# Fitting a helical minibinder to a MarR family regulator

The target is a DNA-binding transcriptional regulator of the MarR family, from Actinomycetes. Its binding site is built from helices and adjoining loops, and mixes hydrophobic side chains with charged ones.

Target sequence: MVDNIDNPVDDQVPGWHLALLLLAGFRDLVDETHRDLAQRGHAGSRPAHGFALQAIGSGSTNAELAAALGVSKQAAAKTIASLEREGYVERTADSGDARRVLVQPTARGAEFLRLSAAAFEQATARWRARIGDDGVHNLGIALRELDLPTTRFDLAAWSG

Starting minibinder, 73 residues: SNPLLFVYTEASKMLIDQGKSYAKYAGNESEDNREFLRSINSLESKLKKYVAEGDTDAVRKVFNDLWHLIFTQ

Predicted complex (target, then binder):
Amino acid sequence: MVDNIDNPVDDQVPGWHLALLLLAGFRDLVDETHRDLAQRGHAGSRPAHGFALQAIGSGSTNAELAAALGVSKQAAAKTIASLEREGYVERTADSGDARRVLVQPTARGAEFLRLSAAAFEQATARWRARIGDDGVHNLGIALRELDLPTTRFDLAAWSG
Amino acid sequence: SNPLLFVYTEASKMLIDQGKSYAKYAGNESEDNREFLRSINSLESKLKKYVAEGDTDAVRKVFNDLWHLIFTQ
Repeated sequence: MVDNIDNPVDDQVPGWHLALLLLAGFRDLVDETHRDLAQRGHAGSRPAHGFALQAIGSGSTNAELAAALGVSKQAAAKTIASLEREGYVERTADSGDARRVLVQPTARGAEFLRLSAAAFEQATARWRARIGDDGVHNLGIALRELDLPTTRFDLAAWSG
Repeated sequence: SNPLLFVYTEASKMLIDQGKSYAKYAGNESEDNREFLRSINSLESKLKKYVAEGDTDAVRKVFNDLWHLIFTQ
């Protein structure tokens, strides 16, 4: 029975509310990043573009990207096409196998990743201004100690 | 008092707001953005229906679809 959604029992945040607070924190950082990117010539982008571009790294096949994102090859191909239309990637032949097509970031894609990393730092700085350097540090340490699976985020798409 | 229904409902509302904000910044000039916004609106309609029905599994699926649309597609 959930009768006190906004009134934690005994000075504690209820477990279900903590889940929503973590999602709100995630949203706040990603939205700030996206707002900044939109102001810098990347208004057509979405967070999925950033994750995919980070997963591509210096070069990736469709199959490798699909595996990294945990999606079908067809879904990865649609994402690659969208990245191409935004000018973030280009296709090249693999030097070791001409039948193997590599997707690689363009200069515009590299700029997007650099600006994205900087924007995440700015969003985190807003948190430091509100809850202090120790507040942000302790939050990061506590989350890291949970040792949660972060397969998609292990590619460090949003951290500098 | 179904905490899972509540959590997935509120989380889905947050993702819908987030997606609409991204579509607003992109404008209506690209077919990619129009398709994205249509998908968000469709999922919002499904959310409202499934919340009214109290169907927790369907709401959870809406949340997962929103997540993939915004962050993995």

All structures and binding effects described here come from computation, and none is an experimental observation. Each mutant is made from, and compared with, the current lead, which at first is the starting design. Substitutions always refer to the binder.

## Helix 2 and the flanking helices

What does an added hydroxyl do in p.Phe36Tyr, on helix 2?

Prediction: Predicted affinity is about the same, and the substitution is not kept. Either ring rests against target Arg46, so the hydroxyl seems to add little.

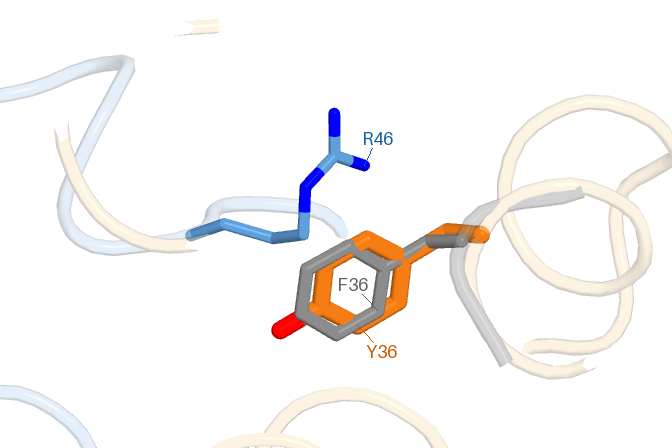
Close-up of p.Phe36Tyr beside target Arg46, with the old side chain gray, the new one orange and the target blue. Each close-up shows one of several predicted models, with close polar atoms joined by dashes; the description keeps to bonds found in a majority of the models.

How does p.Glu10Met/p.Asp17Gln/p.Phe63Ile fare?

Prediction: This mutant is predicted to bind worse. In the current lead, Glu10 on helix 1 lies against target Leu20, while Asp17 and helix 3's Phe63 graze target Arg27 and Leu23, respectively. The mutant cannot be placed reliably, so its contacts offer no explanation.

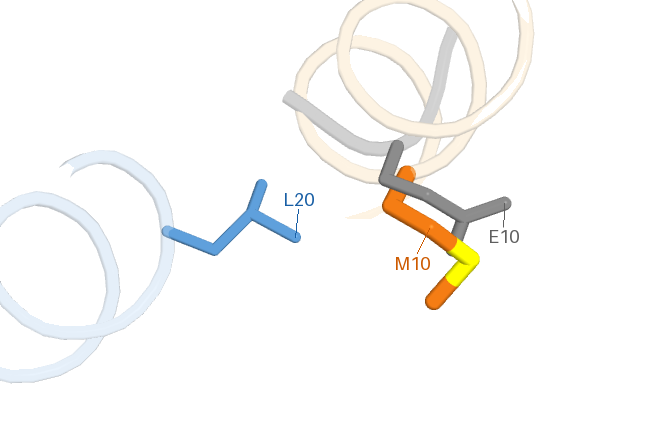
The p.Glu10Met substitution beside target Leu20.

What follows from p.Tyr22Asn/p.Asp32Arg/p.Ile70Met, one substitution in each helix?

Prediction: Predicted affinity falls sharply, and no dependable bound arrangement emerges. Binder Tyr22 originally hydrogen-bonds to target Asp31, Asp32 forms a salt bridge with target Arg85, and Ile70 meets target Pro47. Reversing the charge opposite Arg85 could cause repulsion, though that effect is not isolated.

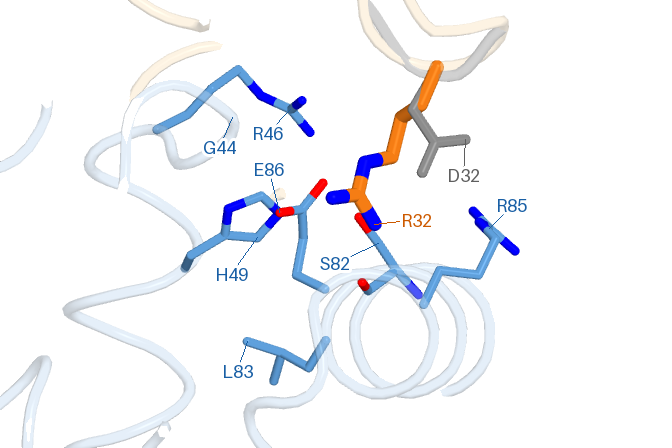
The p.Asp32Arg substitution, laid onto the earlier design's pose, near target Arg46, Ser82, Arg85 and Glu86.

## Helix 3 and the edges of the site

Does a large ring at the end of helix 3, p.Thr72Phe, make a difference?

Prediction: Predicted affinity hardly moves, and the current lead stays. Threonine only brushes target Leu69 and Val71, whereas phenylalanine settles against them, yet the extra hydrophobic contact brings no evident benefit.

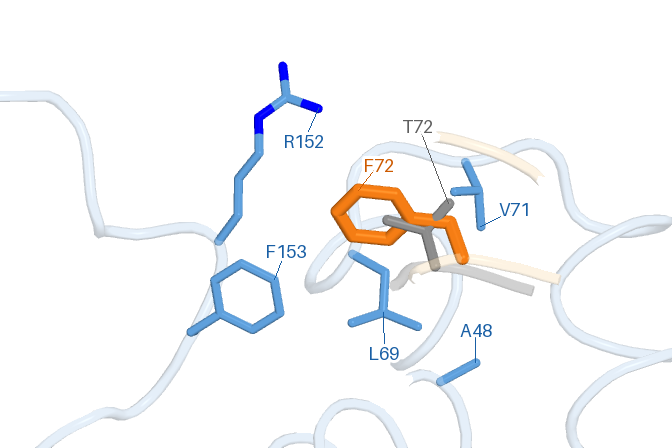
The p.Thr72Phe substitution near target Leu69, Val71 and Phe153.

What about p.Glu10Pro/p.Ala26Thr/p.Phe36Ile, in helices 1 and 2?

Prediction: It is a poorer predicted binder, with an uncertain position on the target. The original Glu10 and Phe36 contact target Leu20 and Arg46, and Ala26 skims the target loop at Ala43 and Gly44. Proline lacks a backbone hydrogen-bond donor and may disturb helix 1, but the other substitutions could also contribute.

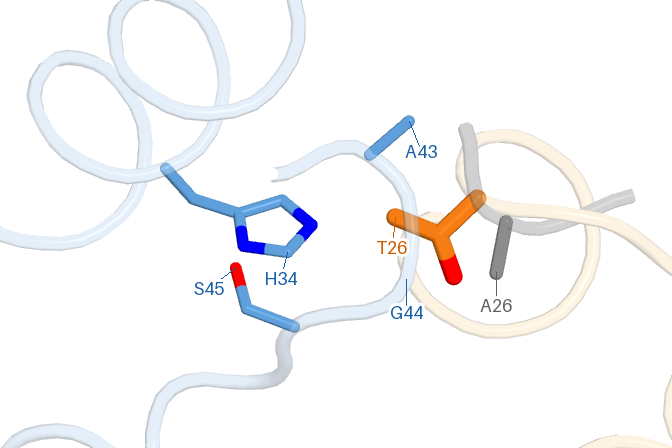
The p.Ala26Thr substitution near target His34, Ala43 and Gly44.

What happens with p.Phe63Ile alone?

Prediction: Predicted affinity is lower. A faint contact with target Leu23 gives way to a faint one with target Leu155, which explains little. The ring may fill space or support helix 3 in a way isoleucine cannot.

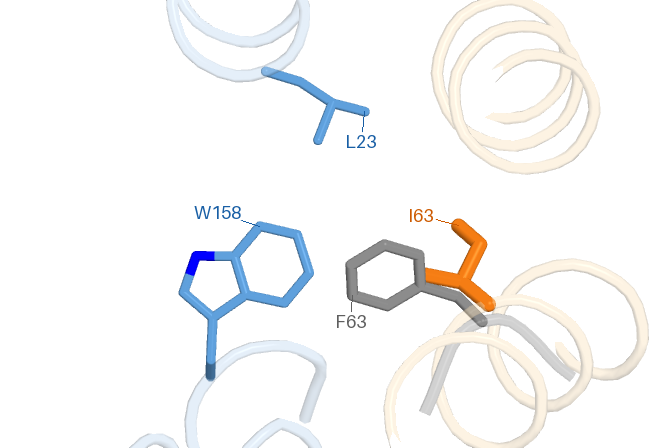
The p.Phe63Ile substitution with target Leu23 and Trp158.

And with two valines in helix 3, p.Phe63Val/p.Ile70Val?

Prediction: The pair is predicted to bind worse. Val63 meets target Leu155, while Val70 keeps the backbone hydrogen bond to target Ala48 but loses target Pro47. Binder Gln18 also stops packing against target Asp31. Losing the ring at 63 may matter again, as may the shorter reach at 70.

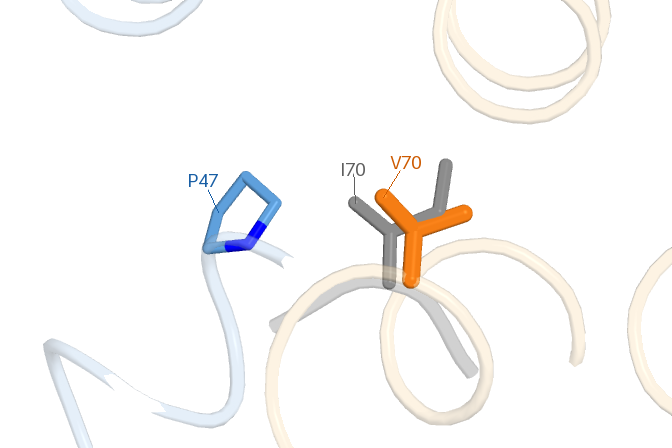
The p.Ile70Val substitution beside target Pro47.

## The face of helix 1

How does helix 1 take p.Met14Val/p.Ala26Thr?

Prediction: Predicted affinity falls. Met14 spans target Leu20, Leu23, Ala24 and Arg27, but valine reaches only Leu23 and Arg27. Thr26 gains a hydrogen bond to the backbone of target Ala43, and binder His68 meets target Leu155. These gains may be outweighed by the lost packing, or by the poor fit of beta-branched residues in helices.

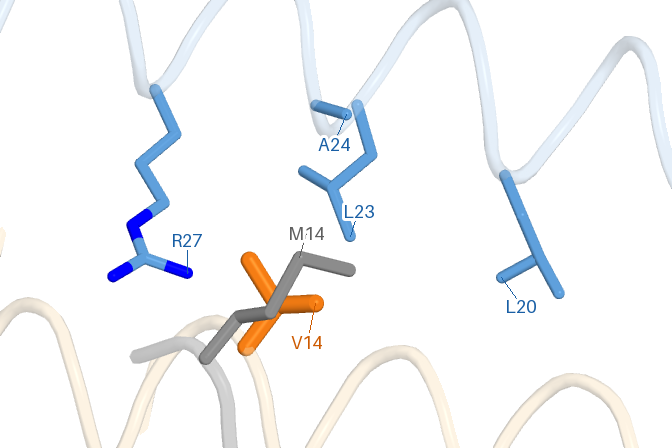
The p.Met14Val substitution among target Leu20, Leu23, Ala24 and Arg27.

What if the aromatic rings are redistributed, as in p.Glu10Trp/p.Met14Phe/p.Tyr22Gln?

Prediction: This is a far poorer predicted binder, without a trustworthy bound structure. Glu10 and Met14 both contact target Leu20, so two bulky rings there might crowd each other. The mutant also removes the ring that lies on target His34 and Pro47.

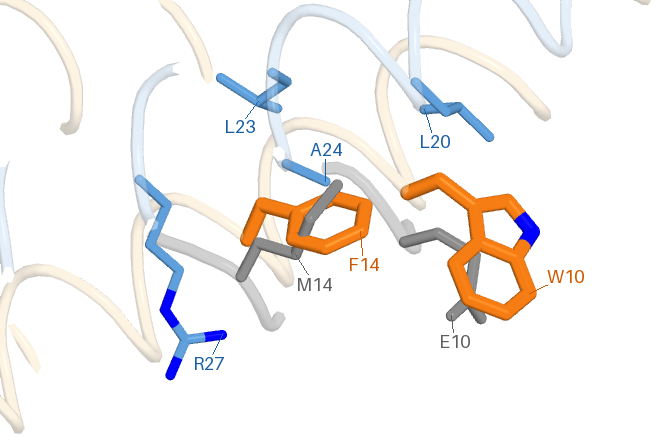
The p.Glu10Trp/p.Met14Phe substitutions opposite target Leu20, Leu23, Ala24 and Arg27.

What does p.Tyr22Thr do by itself?

Prediction: It is predicted to bind about equally well, and is not kept. Tyrosine's hydrogen bond to target Asp31 and contact with His34 disappear, as does binder Gln18's packing against Asp31. Threonine sits against target Arg46 and Pro47, which may compensate. Losing tyrosine is therefore unlikely to be the whole explanation for the earlier large drops.

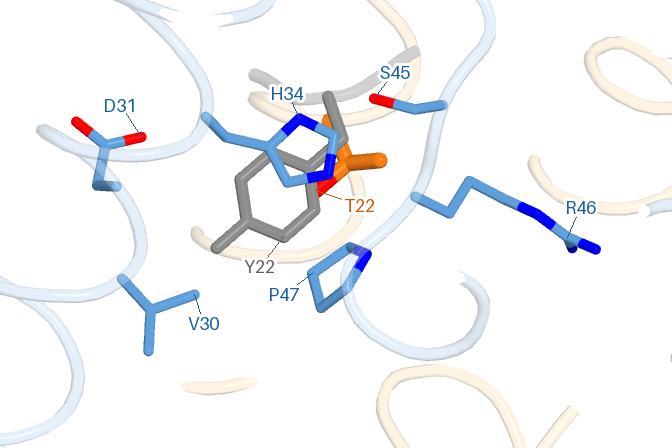
The p.Tyr22Thr substitution near target Asp31, His34, Arg46 and Pro47.

What comes of an isoleucine near each end of the chain, p.Pro3Ile/p.Thr72Ile?

Prediction: Predicted affinity rises, and this mutant becomes the current lead. Pro3 has no lasting target contact, but Ile3 reaches target Trp16. Ile72 replaces threonine's glancing contacts with packing against target Phe153. Both put a hydrophobic side chain against an aromatic ring, and either could supply the gain.

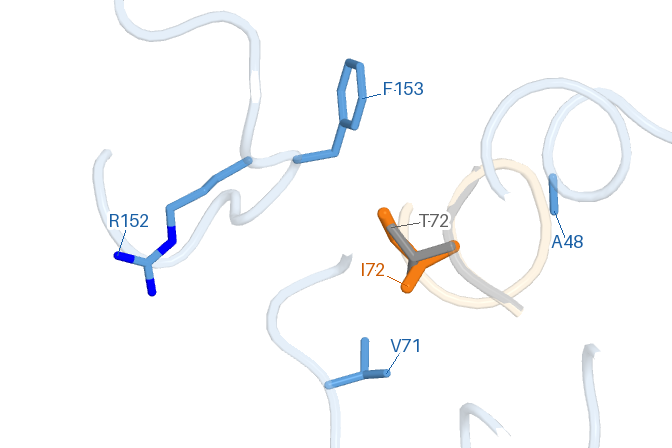
The p.Thr72Ile substitution near target Ala48, Val71 and Phe153.

How does a larger side chain in helix 1, p.Ala11Leu, fare?

Prediction: The mutant is predicted to bind worse. Leucine presses against target Leu20 and Leu23, which alanine only grazes, and binder Trp67 gains packing and a hydrogen bond with target Phe153. However, binder Met14 loses target Arg27, suggesting that the added bulk shifts the neighbouring fit.

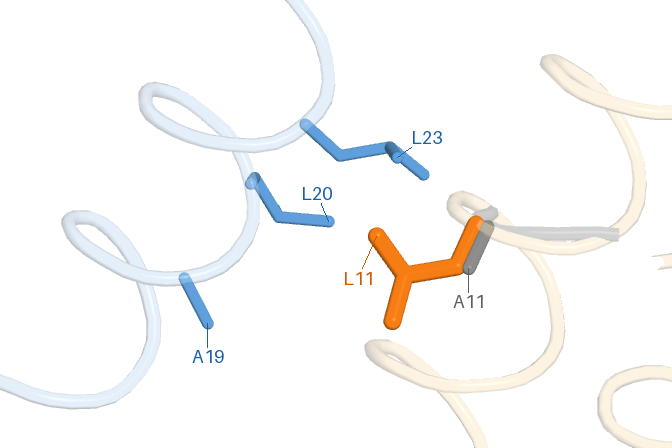
The p.Ala11Leu substitution beside target Ala19, Leu20 and Leu23.

## The helix 3 cluster and the helix 2 salt bridge

What happens when aliphatic side chains replace rings in p.Trp67Val/p.Phe71Ile?

Prediction: Predicted affinity is lower. Position 67 trades target Phe26 for Trp158, and position 71 keeps target Phe26 and Phe51 but loses Pro47. Binder Ile70 also leaves Pro47, and binder Glu35 loses its salt bridge to target Lys78, although His68 gains target Leu155. The smaller residues probably fill this hydrophobic patch less well.

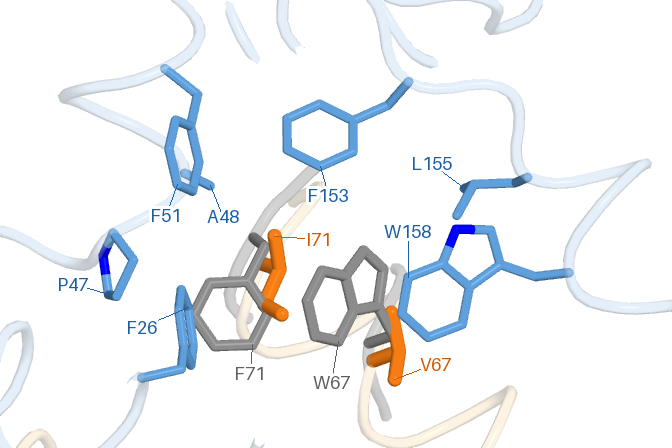
The p.Trp67Val/p.Phe71Ile substitutions among target Phe26, Pro47, Phe51 and Trp158.

Where does p.Phe6Val/p.Asp32Leu/p.Arg60Leu take the design?

Prediction: Predicted affinity falls steeply. Val6 loses phenylalanine's contact with target Trp16, and Leu32 still touches target Arg85 but cannot form the salt bridge. Position 60, on helix 3, gives up only a marginal contact. Binder Met14 shifts from target Arg27 to Leu20, and binder Glu35's bridge to target Lys78 breaks. Lost packing and lost charge pairing plausibly add up.

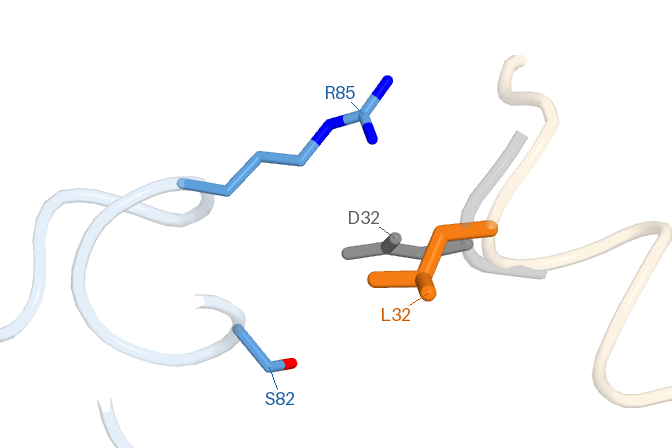
The p.Asp32Leu substitution beside target Ser82 and Arg85.

How does helix 3 respond to p.His68Ile/p.Ile70Trp/p.Ile72Val?

Prediction: The result is a poorer predicted binder. Ile68 gains target Leu155, Trp70 adds target Arg46, and Val72 adds target Val71 and a backbone hydrogen bond to Thr79. Yet binder Trp67 leaves target Phe26, Tyr22 loses its bond to target Asp31, and Gln73's backbone switches from target Thr79 to Arg46. The new contacts may come at the expense of better ones.

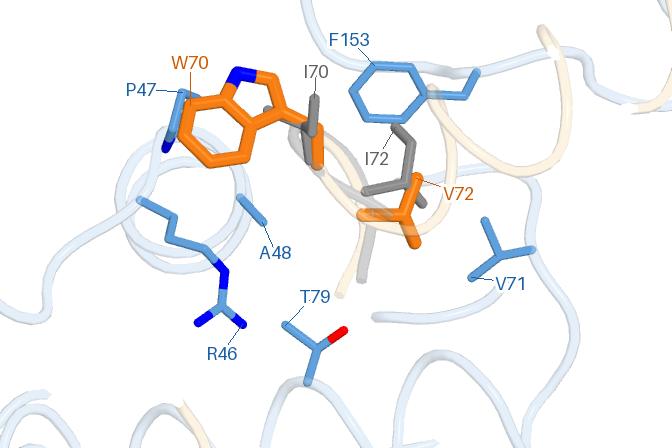
The p.Ile70Trp/p.Ile72Val substitutions near target Arg46, Pro47, Val71, Thr79 and Phe153.

What about p.Ile3Met/p.Asp32Ser/p.Ile72Leu?

Prediction: It is predicted to bind worse. Met3 retains target Trp16, but Ser32 loses the bridge to target Arg85 and Leu72 no longer rests on target Phe153. New packing by binder Tyr22 and Trp67, against target Asp31 and Phe153 respectively, apparently does not compensate.

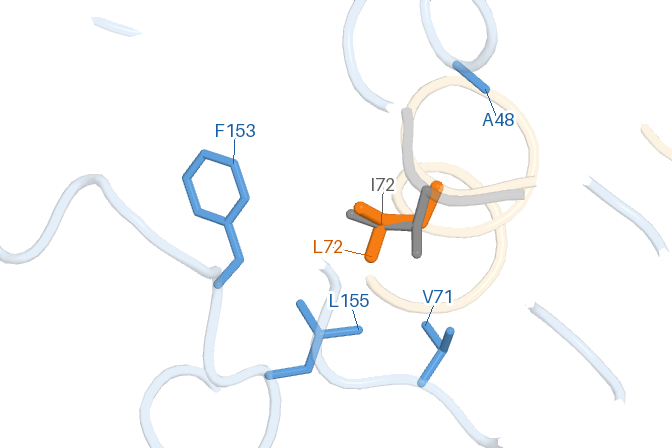
The p.Ile72Leu substitution near target Ala48, Val71 and Phe153.

## Helix 1 along the target's charged stretch

What is the effect of p.Tyr25Met/p.Val59Ala/p.His68Glu?

Prediction: This mutant is a better predicted binder and becomes the current lead. On helix 1, Met25 keeps tyrosine's contacts with target His34 and Arg35 but not Ala38. On helix 3, position 59 has no steady target contact before or after, and Glu68 just brushes target Leu155. These contacts do not explain the gain.

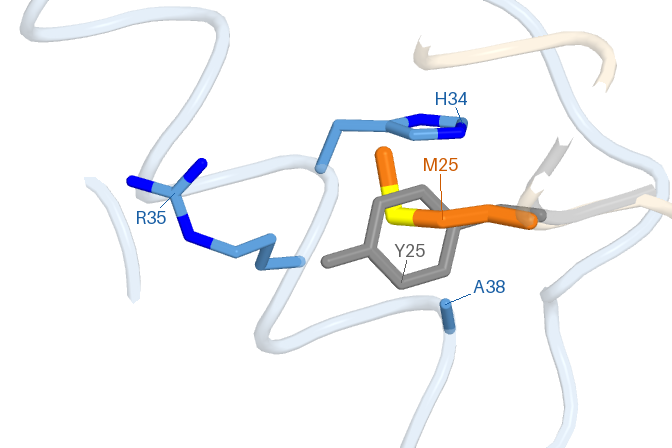
The p.Tyr25Met substitution beside target His34, Arg35 and Ala38.

What happens when a thioether replaces an amide in p.Gln18Met?

Prediction: Predicted affinity is higher, and the substitution is kept. Glutamine contacts target Arg27 and hydrogen-bonds to Asp31, whereas methionine lies against target Arg27 and Val30. Binder Asp17 also gains a salt bridge with Arg27. Nonpolar packing and the new charge pair appear to outweigh the lost hydrogen bond.

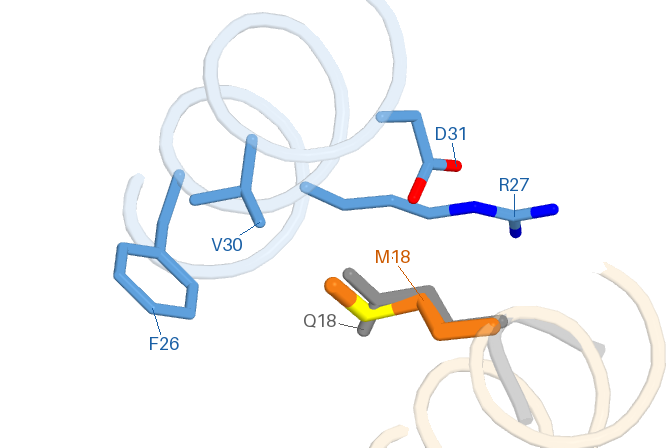
The p.Gln18Met substitution near target Arg27, Val30 and Asp31.

## The whole interface

The best design carries p.Pro3Ile/p.Gln18Met/p.Tyr25Met/p.Val59Ala/p.His68Glu/p.Thr72Ile. It is predicted to bind far better than the starting design, with a confidently modelled interface.

Final sequence: SNILLFVYTEASKMLIDMGKSYAKMAGNESEDNREFLRSINSLESKLKKYVAEGDTDAARKVFNDLWELIFIQ

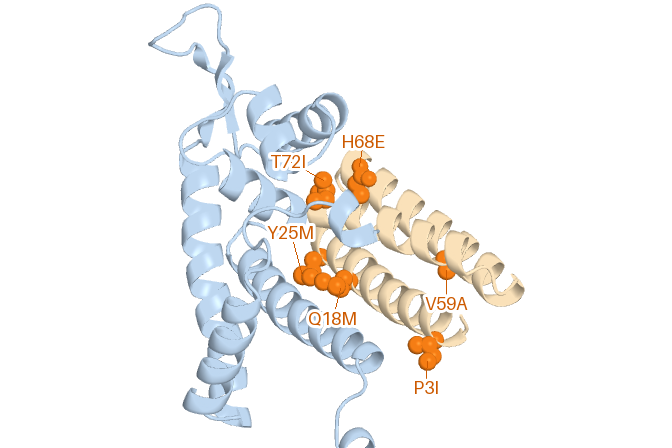
The final complex, with the target pale blue, the binder pale orange and side chains that differ from the start as orange spheres.

The predictions favor a largely hydrophobic face on binder helix 1: Ile3 and Phe6 against target Trp16, Met14 against target Leu23 and Ala24, and Met18 against target Arg27 and Val30. Of these, only Met18 is tested alone. Position 11 does better with alanine than leucine. Position 22 accepts tyrosine or threonine, and position 36 on helix 2 accepts phenylalanine or tyrosine. Met25, Ala59 and Glu68 are supported only as a group.

On binder helix 3, they favor aromatic rings: Phe63 against target Trp158, Trp67 against target Phe26, Phe153 and Leu155, and Phe71 against target Phe26, Pro47 and Phe51. Ile70 rests on target Pro47 and bonds through its backbone to target Ala48. Ile72 is favored together with Ile3, though its own packing does not persist in the final model.

Acidic residues at binder positions 17 and 32 pair with target Arg27 and Arg85. Mostly through combined substitutions, the predictions argue against removing those charges, shrinking the helix 3 rings, putting proline in the middle of helix 1, or crowding the surface around target Leu20.